# Reshaping a three-helix minibinder against a zinc ribbon protein

The surface our binder covers runs from strands and loops near the target's N-terminus, across an aromatic patch, to a helical face mixing hydrophobic and polar side chains. The target is a zinc ribbon domain-containing protein from Bacillota, and the binder has 65 residues.

Target sequence: MWCRNCNIETNEEMCPVCGDSTIEDLPIEIYWCNQCNTPIIQMVNQMDKGICPICGKKTKYLSKDLRPVFPEERLLLEILLNKKINEFITSSVWAVNNRYYIDGKSISIPSKMFQMADIDVIRERLEKHKKYNSYEYFDKHIETFTKANRGRLNYLKEESFEFVKKTASKFEEEKLVHRIINNWPN

Starting binder: SRSRYRILFLILVVFLVDLSSKEKEKIVNLIIKETKKKDKKNEYVKEFIKDLEGYLIYIRRKSKN

Predicted complex (target, then binder):
């Protein structure tokens, strides 16, 4: 549960600090901007949802969560889809579970495809190409994502971790990160 | 919930972007170690550890290339 007023996580239906009703998840939604070729994190109650704050163009809703697809997983995806190696090397690739977004266009991989894959063939192809995997384009896409979303991510971090900061106020950056992790789901 | 761990992971990726590969590896390893001390049976914690391990592989392989 999440209290929007206090920006803290609680197991309670009502916030123990302010008494306001809590919500089940963080108050964010993730959209895709075709022009910027990146996910855009937006607040649930934001009035201008569906409009990219960077370029002003219309965006489309993707999900409430999203993860980057690192080059190693991109290579596996190419193999599973029987694509040429590095076919998606310049693409901005993201995922929710088994649903992949390649430059904002979705493709789902059924769980059985992973189960039915010839592991020895996949391993051989992965080993053959792993040394020459390119990281340049992925790094540029992460940089773009960071620039487009840093303000919102910093807001969520600062508001979410205020309690953790108070308990870790004297600590090295490493210890602060650990306390953030330990208190995030609570 | 899964979205909280995903957002935390995205925050970590953004927060660490300007650090050296050695600093990133040190911090990510430390986060993995501390996260494993928590409820190992929680599926969202397991998924978060998987995400961190994937990031660690990327950090290490990038530094070798």

Binder helix 1 initially stretches from target Trp2 and Leu26 toward Phe145 and Lys157, while helix 3 lies against target Phe70 and Tyr135. All the structures and binding changes we discuss are computed, with nothing measured at the bench. Each round makes swaps in the binder and compares the result with the parent sequence, the best design so far.

## 1. Ile11Val + Gly54Asp

This pair yields a tighter predicted binder. In helix 1, the smaller valine trades target Leu153 and Lys157 for Leu156 and Ser160, and binder Ile7 also reaches Leu156. In helix 3, Asp54 meets target Phe70 where glycine had no steady contact, although its charge sits near Glu73. Either swap could be responsible, and both enter the parent sequence.

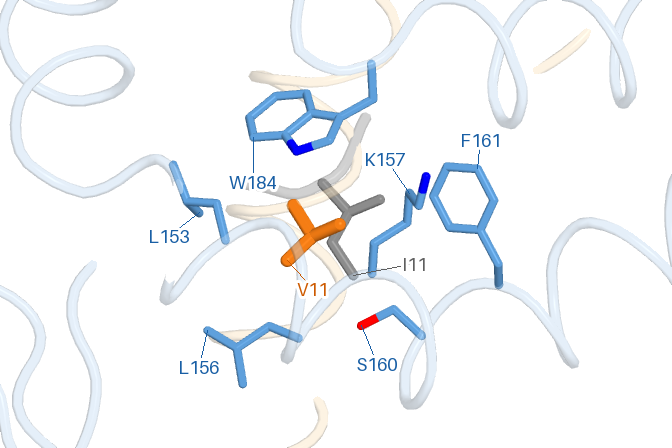
Ile11Val near target Leu153, Leu156, Lys157 and Ser160, with the old side chain gray, the new one orange and target residues blue. Each close-up shows one of several predicted models, with close polar atoms joined by dashes; a bond that most other predictions lack is treated as absent in the text.

## 2. Val13Asn

The modelled interface after Val13Asn is much less stable. Valine only grazes target Phe70, yet with asparagine the binder finds no reliable placement. So small a contact hardly explains this; perhaps the polar amide unsettles a hydrophobic stretch of helix 1. We keep valine.

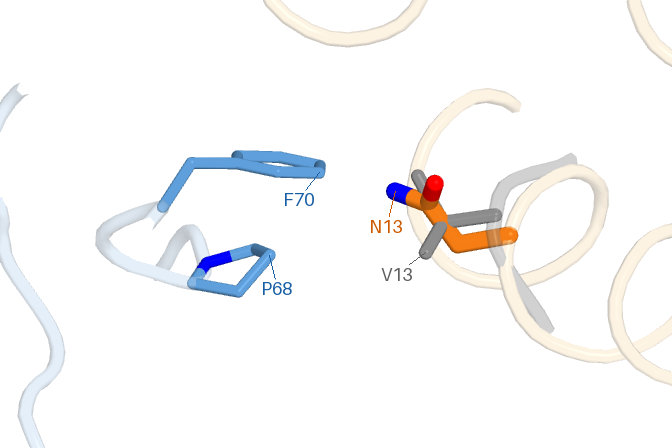
Val13Asn beside target Pro68 and Phe70.

## 3. Val14Tyr

Val14Tyr seems to diminish predicted affinity sharply. Valine nestles against target Phe145, Thr146 and Trp184. Tyrosine reaches Arg150 and Leu153 and hydrogen bonds to Asn154, but gives up Phe145. The ring is probably too large for this site, new hydrogen bond notwithstanding, and we discard it.

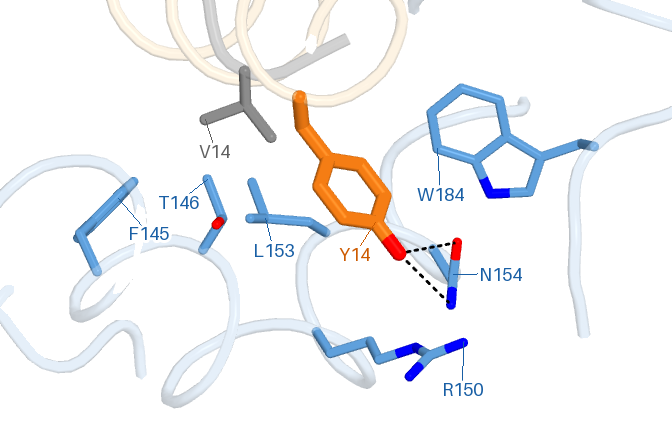
Val14Tyr among target Phe145, Thr146, Arg150, Leu153, Asn154 and Trp184.

## 4. Phe15Tyr + Ile31Thr

Set against the parent sequence, this pair underperforms badly in the prediction. Tyr15 retains phenylalanine's target partners, Lys157, Phe161, Ile180 and Trp184, and Thr31 in helix 2 still touches Phe163. Such similar contacts leave the drop unexplained. Each swap brings a hydroxyl into largely nonpolar surroundings, which may be costly. Neither is kept.

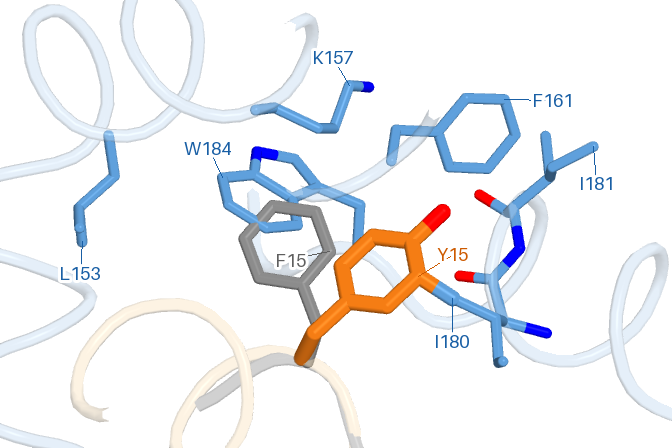
Phe15Tyr with target Lys157, Phe161, Ile180 and Trp184.

## 5. Glu34Leu

Applied to the parent sequence, Glu34Leu gives a looser predicted binder. Leucine preserves this helix 2 position's contact with target Thr167 but cannot form glutamate's salt bridge to Lys170. Farther away, binder Arg4 loses its bridge to target Asp25. New hydrophobic contacts elsewhere apparently fail to compensate, so glutamate stays.

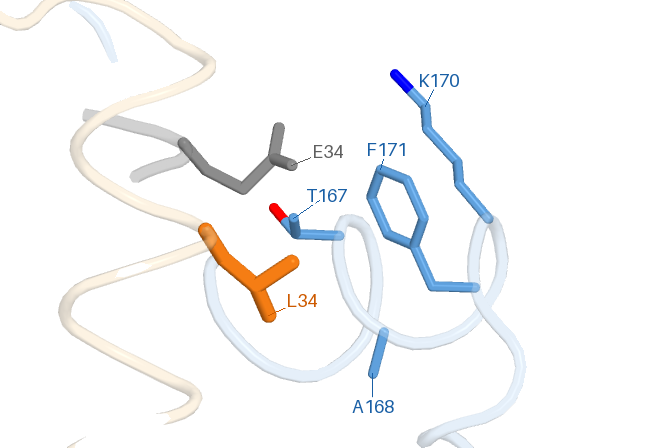
Glu34Leu next to target Thr167 and Lys170.

## 6. Arg4Pro

With Arg4Pro, the computed interface is far less stable. The binder's arginine lies along target Trp2, Ile23 and Leu26, hydrogen bonds to the Glu24 backbone, and pairs with Asp25 and Glu159. Proline holds only Trp2. Losing that long, polar side chain is a likely cause, and proline may also distort the start of helix 1. We reject it.

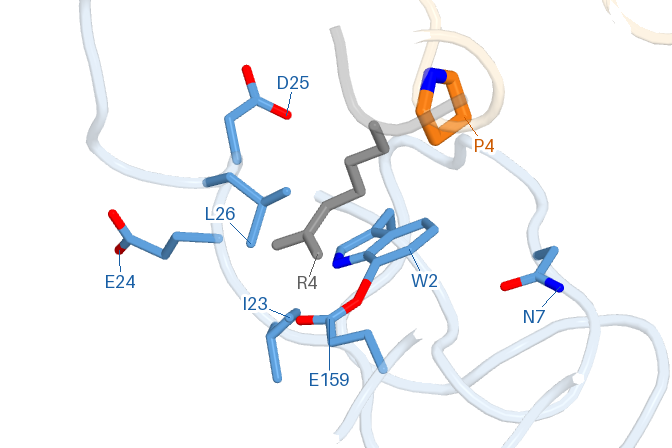
Arg4Pro amid target Trp2, Glu24, Asp25, Leu26 and Glu159.

## 7. Arg6Tyr + Val11Asn

These swaps appear to lower predicted affinity. Tyr6 keeps target Asp65 and Arg67, adds Leu66, and removes the positive charge beside Arg67. Asn11 hydrogen bonds to target Ser160 but lets go of Leu156. That hydrophobic contact may be worth more than the new bond, although we cannot separate the two swaps. The parent sequence stands.

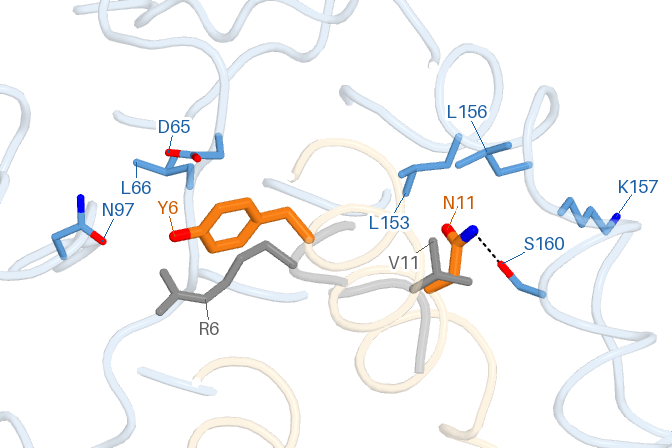
Arg6Tyr + Val11Asn with target Asp65, Leu66, Leu156 and Ser160.

## 8. Leu30Asn

In the modelled comparison, Leu30Asn roughly matches the parent sequence. Leucine in helix 2 rests on target Thr167 and Phe171, whereas asparagine merely brushes Glu173. This packing seems dispensable, but with no gain we retain leucine.

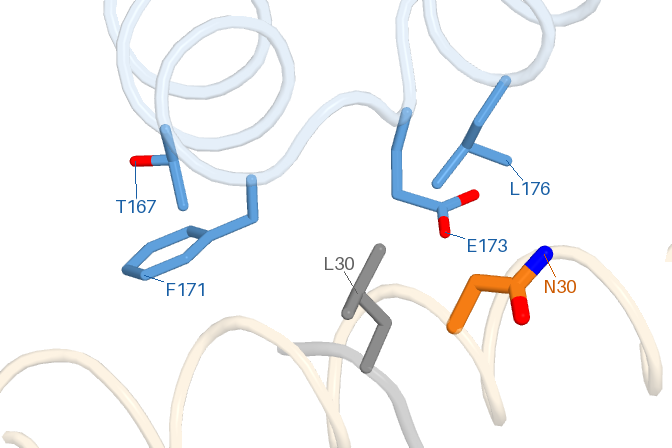
Leu30Asn near target Thr167, Phe171 and Glu173.

## 9. Ile7Ala + Asp51Glu

Together these make a much looser predicted binder. Ile7 spans target Leu26, Ile28 and Leu156, while alanine reaches only Ile28. The longer Glu51 settles against target Arg67, which aspartate scarcely meets. Lost hydrophobic bulk at position 7 is the natural suspect, though it is not tested alone. Both swaps are dropped.

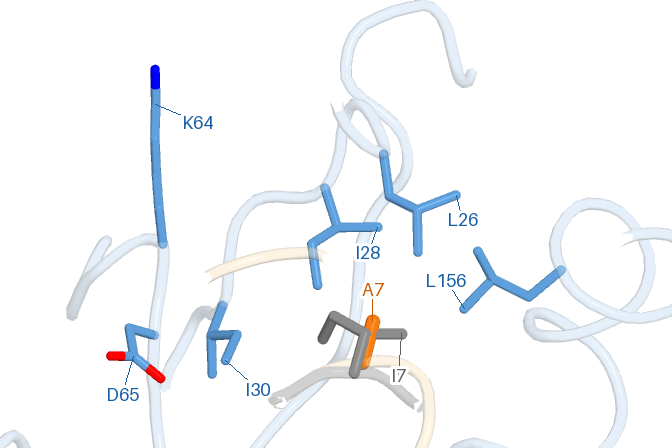
Ile7Ala facing target Leu26, Ile28 and Leu156.

## 10. Phe15Pro + Tyr58Phe

The predicted interface after this pair is far less stable, and no trustworthy pose emerges. Proline removes the ring that fits against target Phe161, Ile180 and Trp184, and may kink helix 1. Binder Tyr58 normally sits among target Phe70, Pro71, Tyr135 and Phe138; phenylalanine lacks its hydroxyl for hydrogen bonding to Asp139. We cannot apportion the damage, and keep neither.

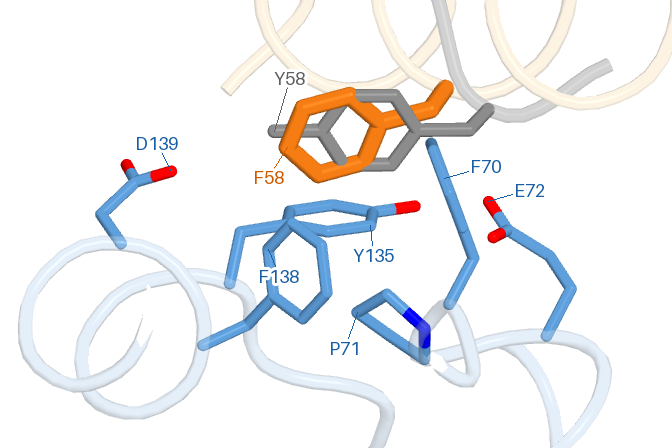
Tyr58Phe at target Phe70, Pro71, Tyr135, Phe138 and Asp139.

## 11. Arg4Leu

Arg4Leu seems to cut predicted affinity steeply. Leucine touches target Leu26 and Phe163 but forfeits arginine's polar links to Glu24, Asp25 and Glu159. Because leucine suits a helix, backbone distortion cannot be the whole story at position 4. Arginine's reach and polar tip probably matter, and it remains.

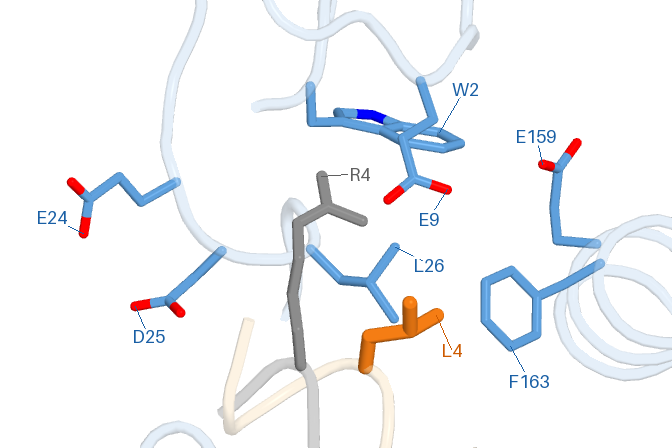
Arg4Leu with target Trp2, Asp25, Leu26, Glu159 and Phe163.

## 12. Ser3Leu + Arg4Leu

This combination falls far below the parent sequence in predicted binding. Leu3 contacts target Leu26 in place of serine's Lys64, while Leu4 has no lasting partner and binder Ser1 loses its hydrogen bonds. Arg4Leu already fares poorly alone, so we learn only that Leu3 does not rescue it. Neither goes forward.

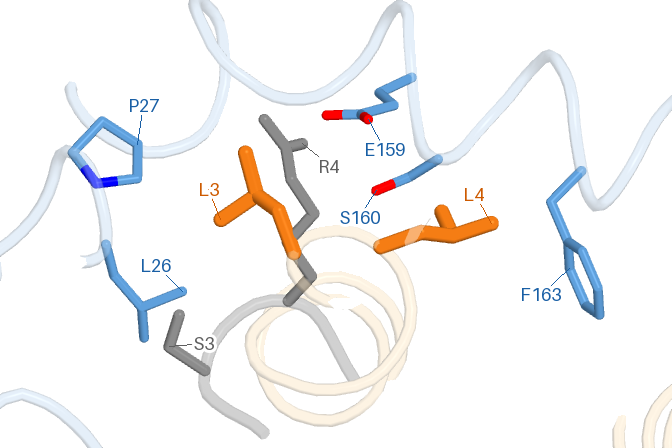
Ser3Leu + Arg4Leu near target Leu26, Glu159 and Phe163, with the old binder laid onto the new pose.

## 13. Ile57Val

Ile57Val yields a binder predicted to be about equivalent to the parent sequence. Both side chains lean from helix 3 onto target Glu72, so the extra carbon appears to contribute little. Isoleucine stays.

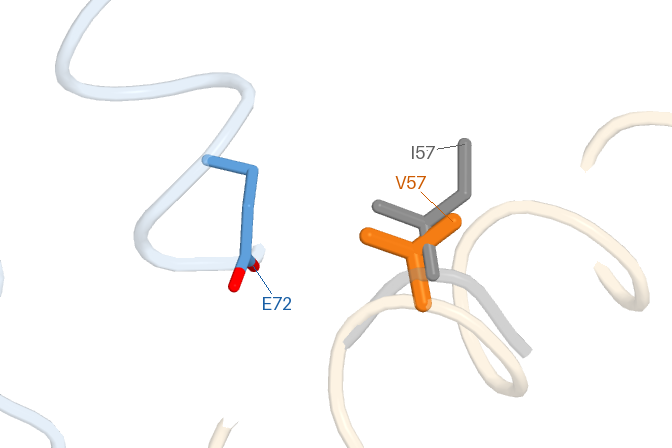
Ile57Val beside target Glu72.

## 14. Leu8Pro + Asp51Leu

Here the modelled interface becomes less stable. Pro8 still meets target Ser160, and Leu51, like aspartate, only skims Arg67. The losses lie near the binder's N-terminus, including the salt bridge from its Arg4 to target Glu159. Proline may be disturbing helix 1, though the paired swap leaves that uncertain. We drop both.

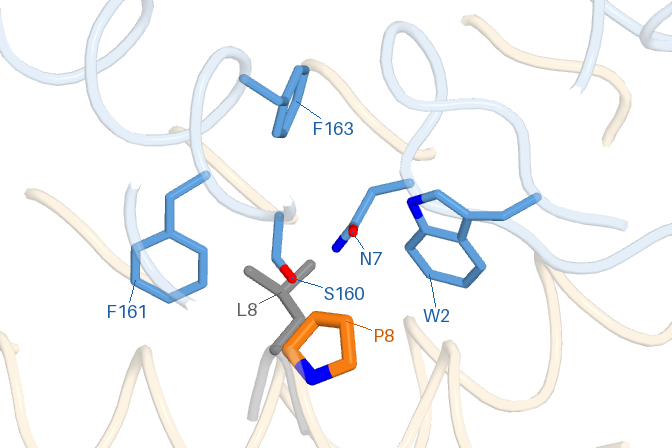
Leu8Pro near target Ser160, Phe161 and Phe163.

## 15. Ser3Gln

Ser3Gln seems to enhance predicted affinity. Serine touches only target Lys64. Glutamine also lies against Asp25 and Leu26, and hydrogen bonds to the backbones of Leu26 and Lys64. Its longer reach and amide plausibly tie these target loops to helix 1, even as binder Arg4 loses its packing against target Trp2 and Asp25. This becomes the parent sequence.

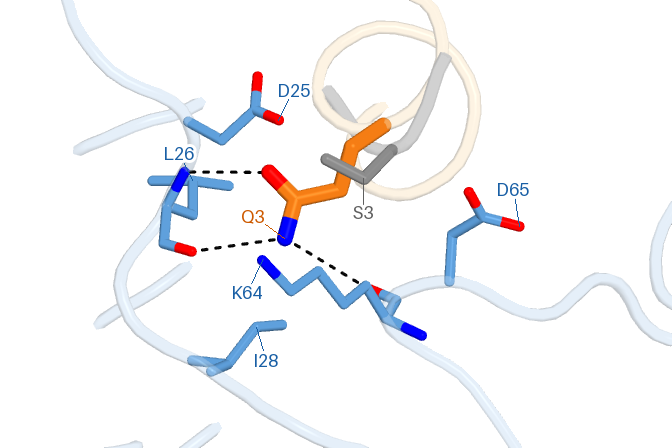
Ser3Gln between target Asp25, Leu26 and Lys64.

## 16. Tyr55Phe + Arg61Glu

In the computed comparison, this pair outperforms the parent sequence. Phe55 keeps tyrosine's contact with target Phe70. Position 61 stays against target Glu72, but where arginine faced the like charge of Lys130, glutamate forms a salt bridge. Turning repulsion into attraction is an appealing explanation, though no variant isolates it. We carry both forward.

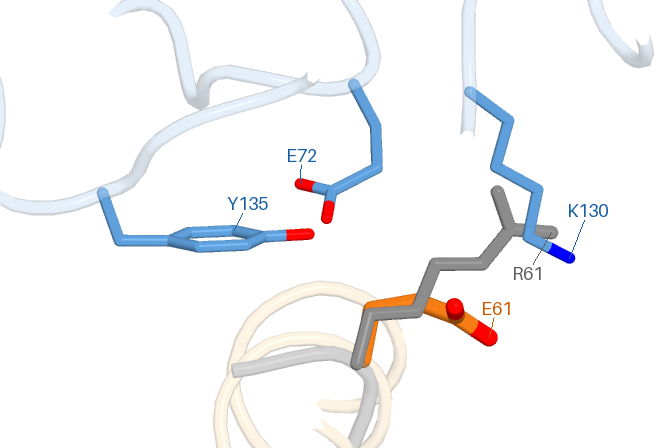
Arg61Glu with target Glu72, Lys130 and Tyr135.

## 17. Leu19Met + Ile31Met

These swaps give a binder with about the same predicted strength. Leu19, in a loop, touches target Ile180, and Ile31 touches Phe163; neither methionine holds a steady contact. Those interactions therefore look peripheral, and the parent sequence is unchanged.

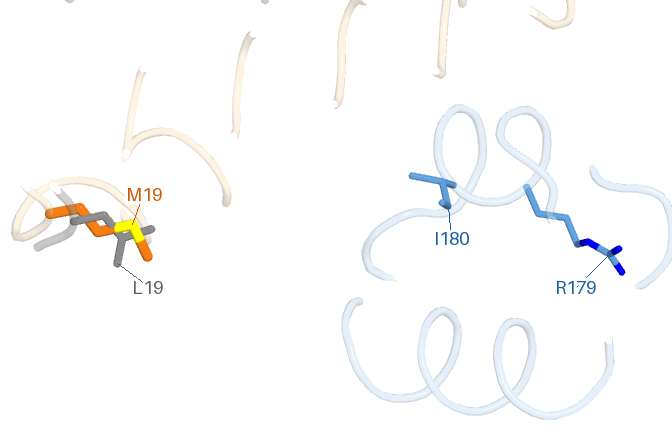
Leu19Met near target Arg179 and Ile180.

## What this target wants from a binder

The best design comes from round 16 and carries Ser3Gln + Ile11Val + Gly54Asp + Tyr55Phe + Arg61Glu. It is predicted to bind far better than the start, with a confidently modelled interface.

Final binder: SRQRYRILFLVLVVFLVDLSSKEKEKIVNLIIKETKKKDKKNEYVKEFIKDLEDFLIYIREKSKN

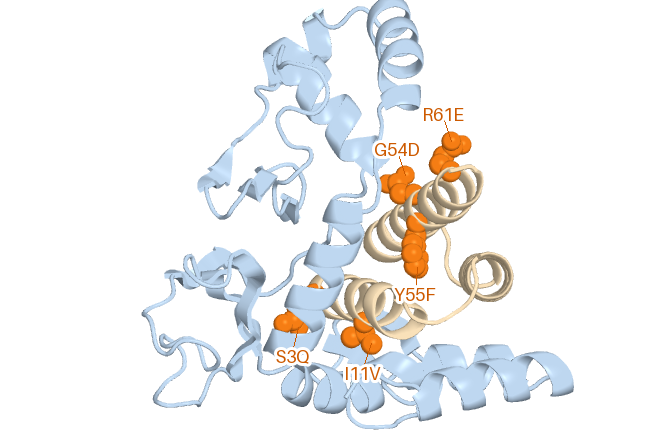
The whole final complex, with the target pale blue, the binder pale orange and side chains that differ from the start as orange spheres.

The predictions favor long polar side chains at the start of helix 1: Gln3 to reach the target backbone at Leu26 and Lys64, and Arg4 beside target Trp2 and Leu26. Arginine's earlier salt bridges are absent from the final model, so its value may go beyond charge pairing.

Further along, they favor fitted hydrophobic residues: Ile7 against target Leu26, Ile28 and Leu156, compact valines at 11, 13 and 14, and Phe15 against target Phe161, Ile180 and Trp184. The evidence at 7, 11 and 15 comes from paired swaps. In helix 2, glutamate is preferred to leucine at 34.

On helix 3, the favored design sets Asp54, Phe55 and Tyr58 against target Phe70, with Tyr58 also hydrogen bonding to Asp139. Complementary charges complete the patch, binder Glu61 pairing with target Lys130 and binder Lys62 with target Asp139. Positions 19, 30, 31 and 57 tolerate at least some changes.

The predictions argue against proline in helix 1, replacing Arg4 with a nonpolar residue, a bulky ring at 14, and polar groups in the hydrophobic middle of that helix, even when they offer a new hydrogen bond.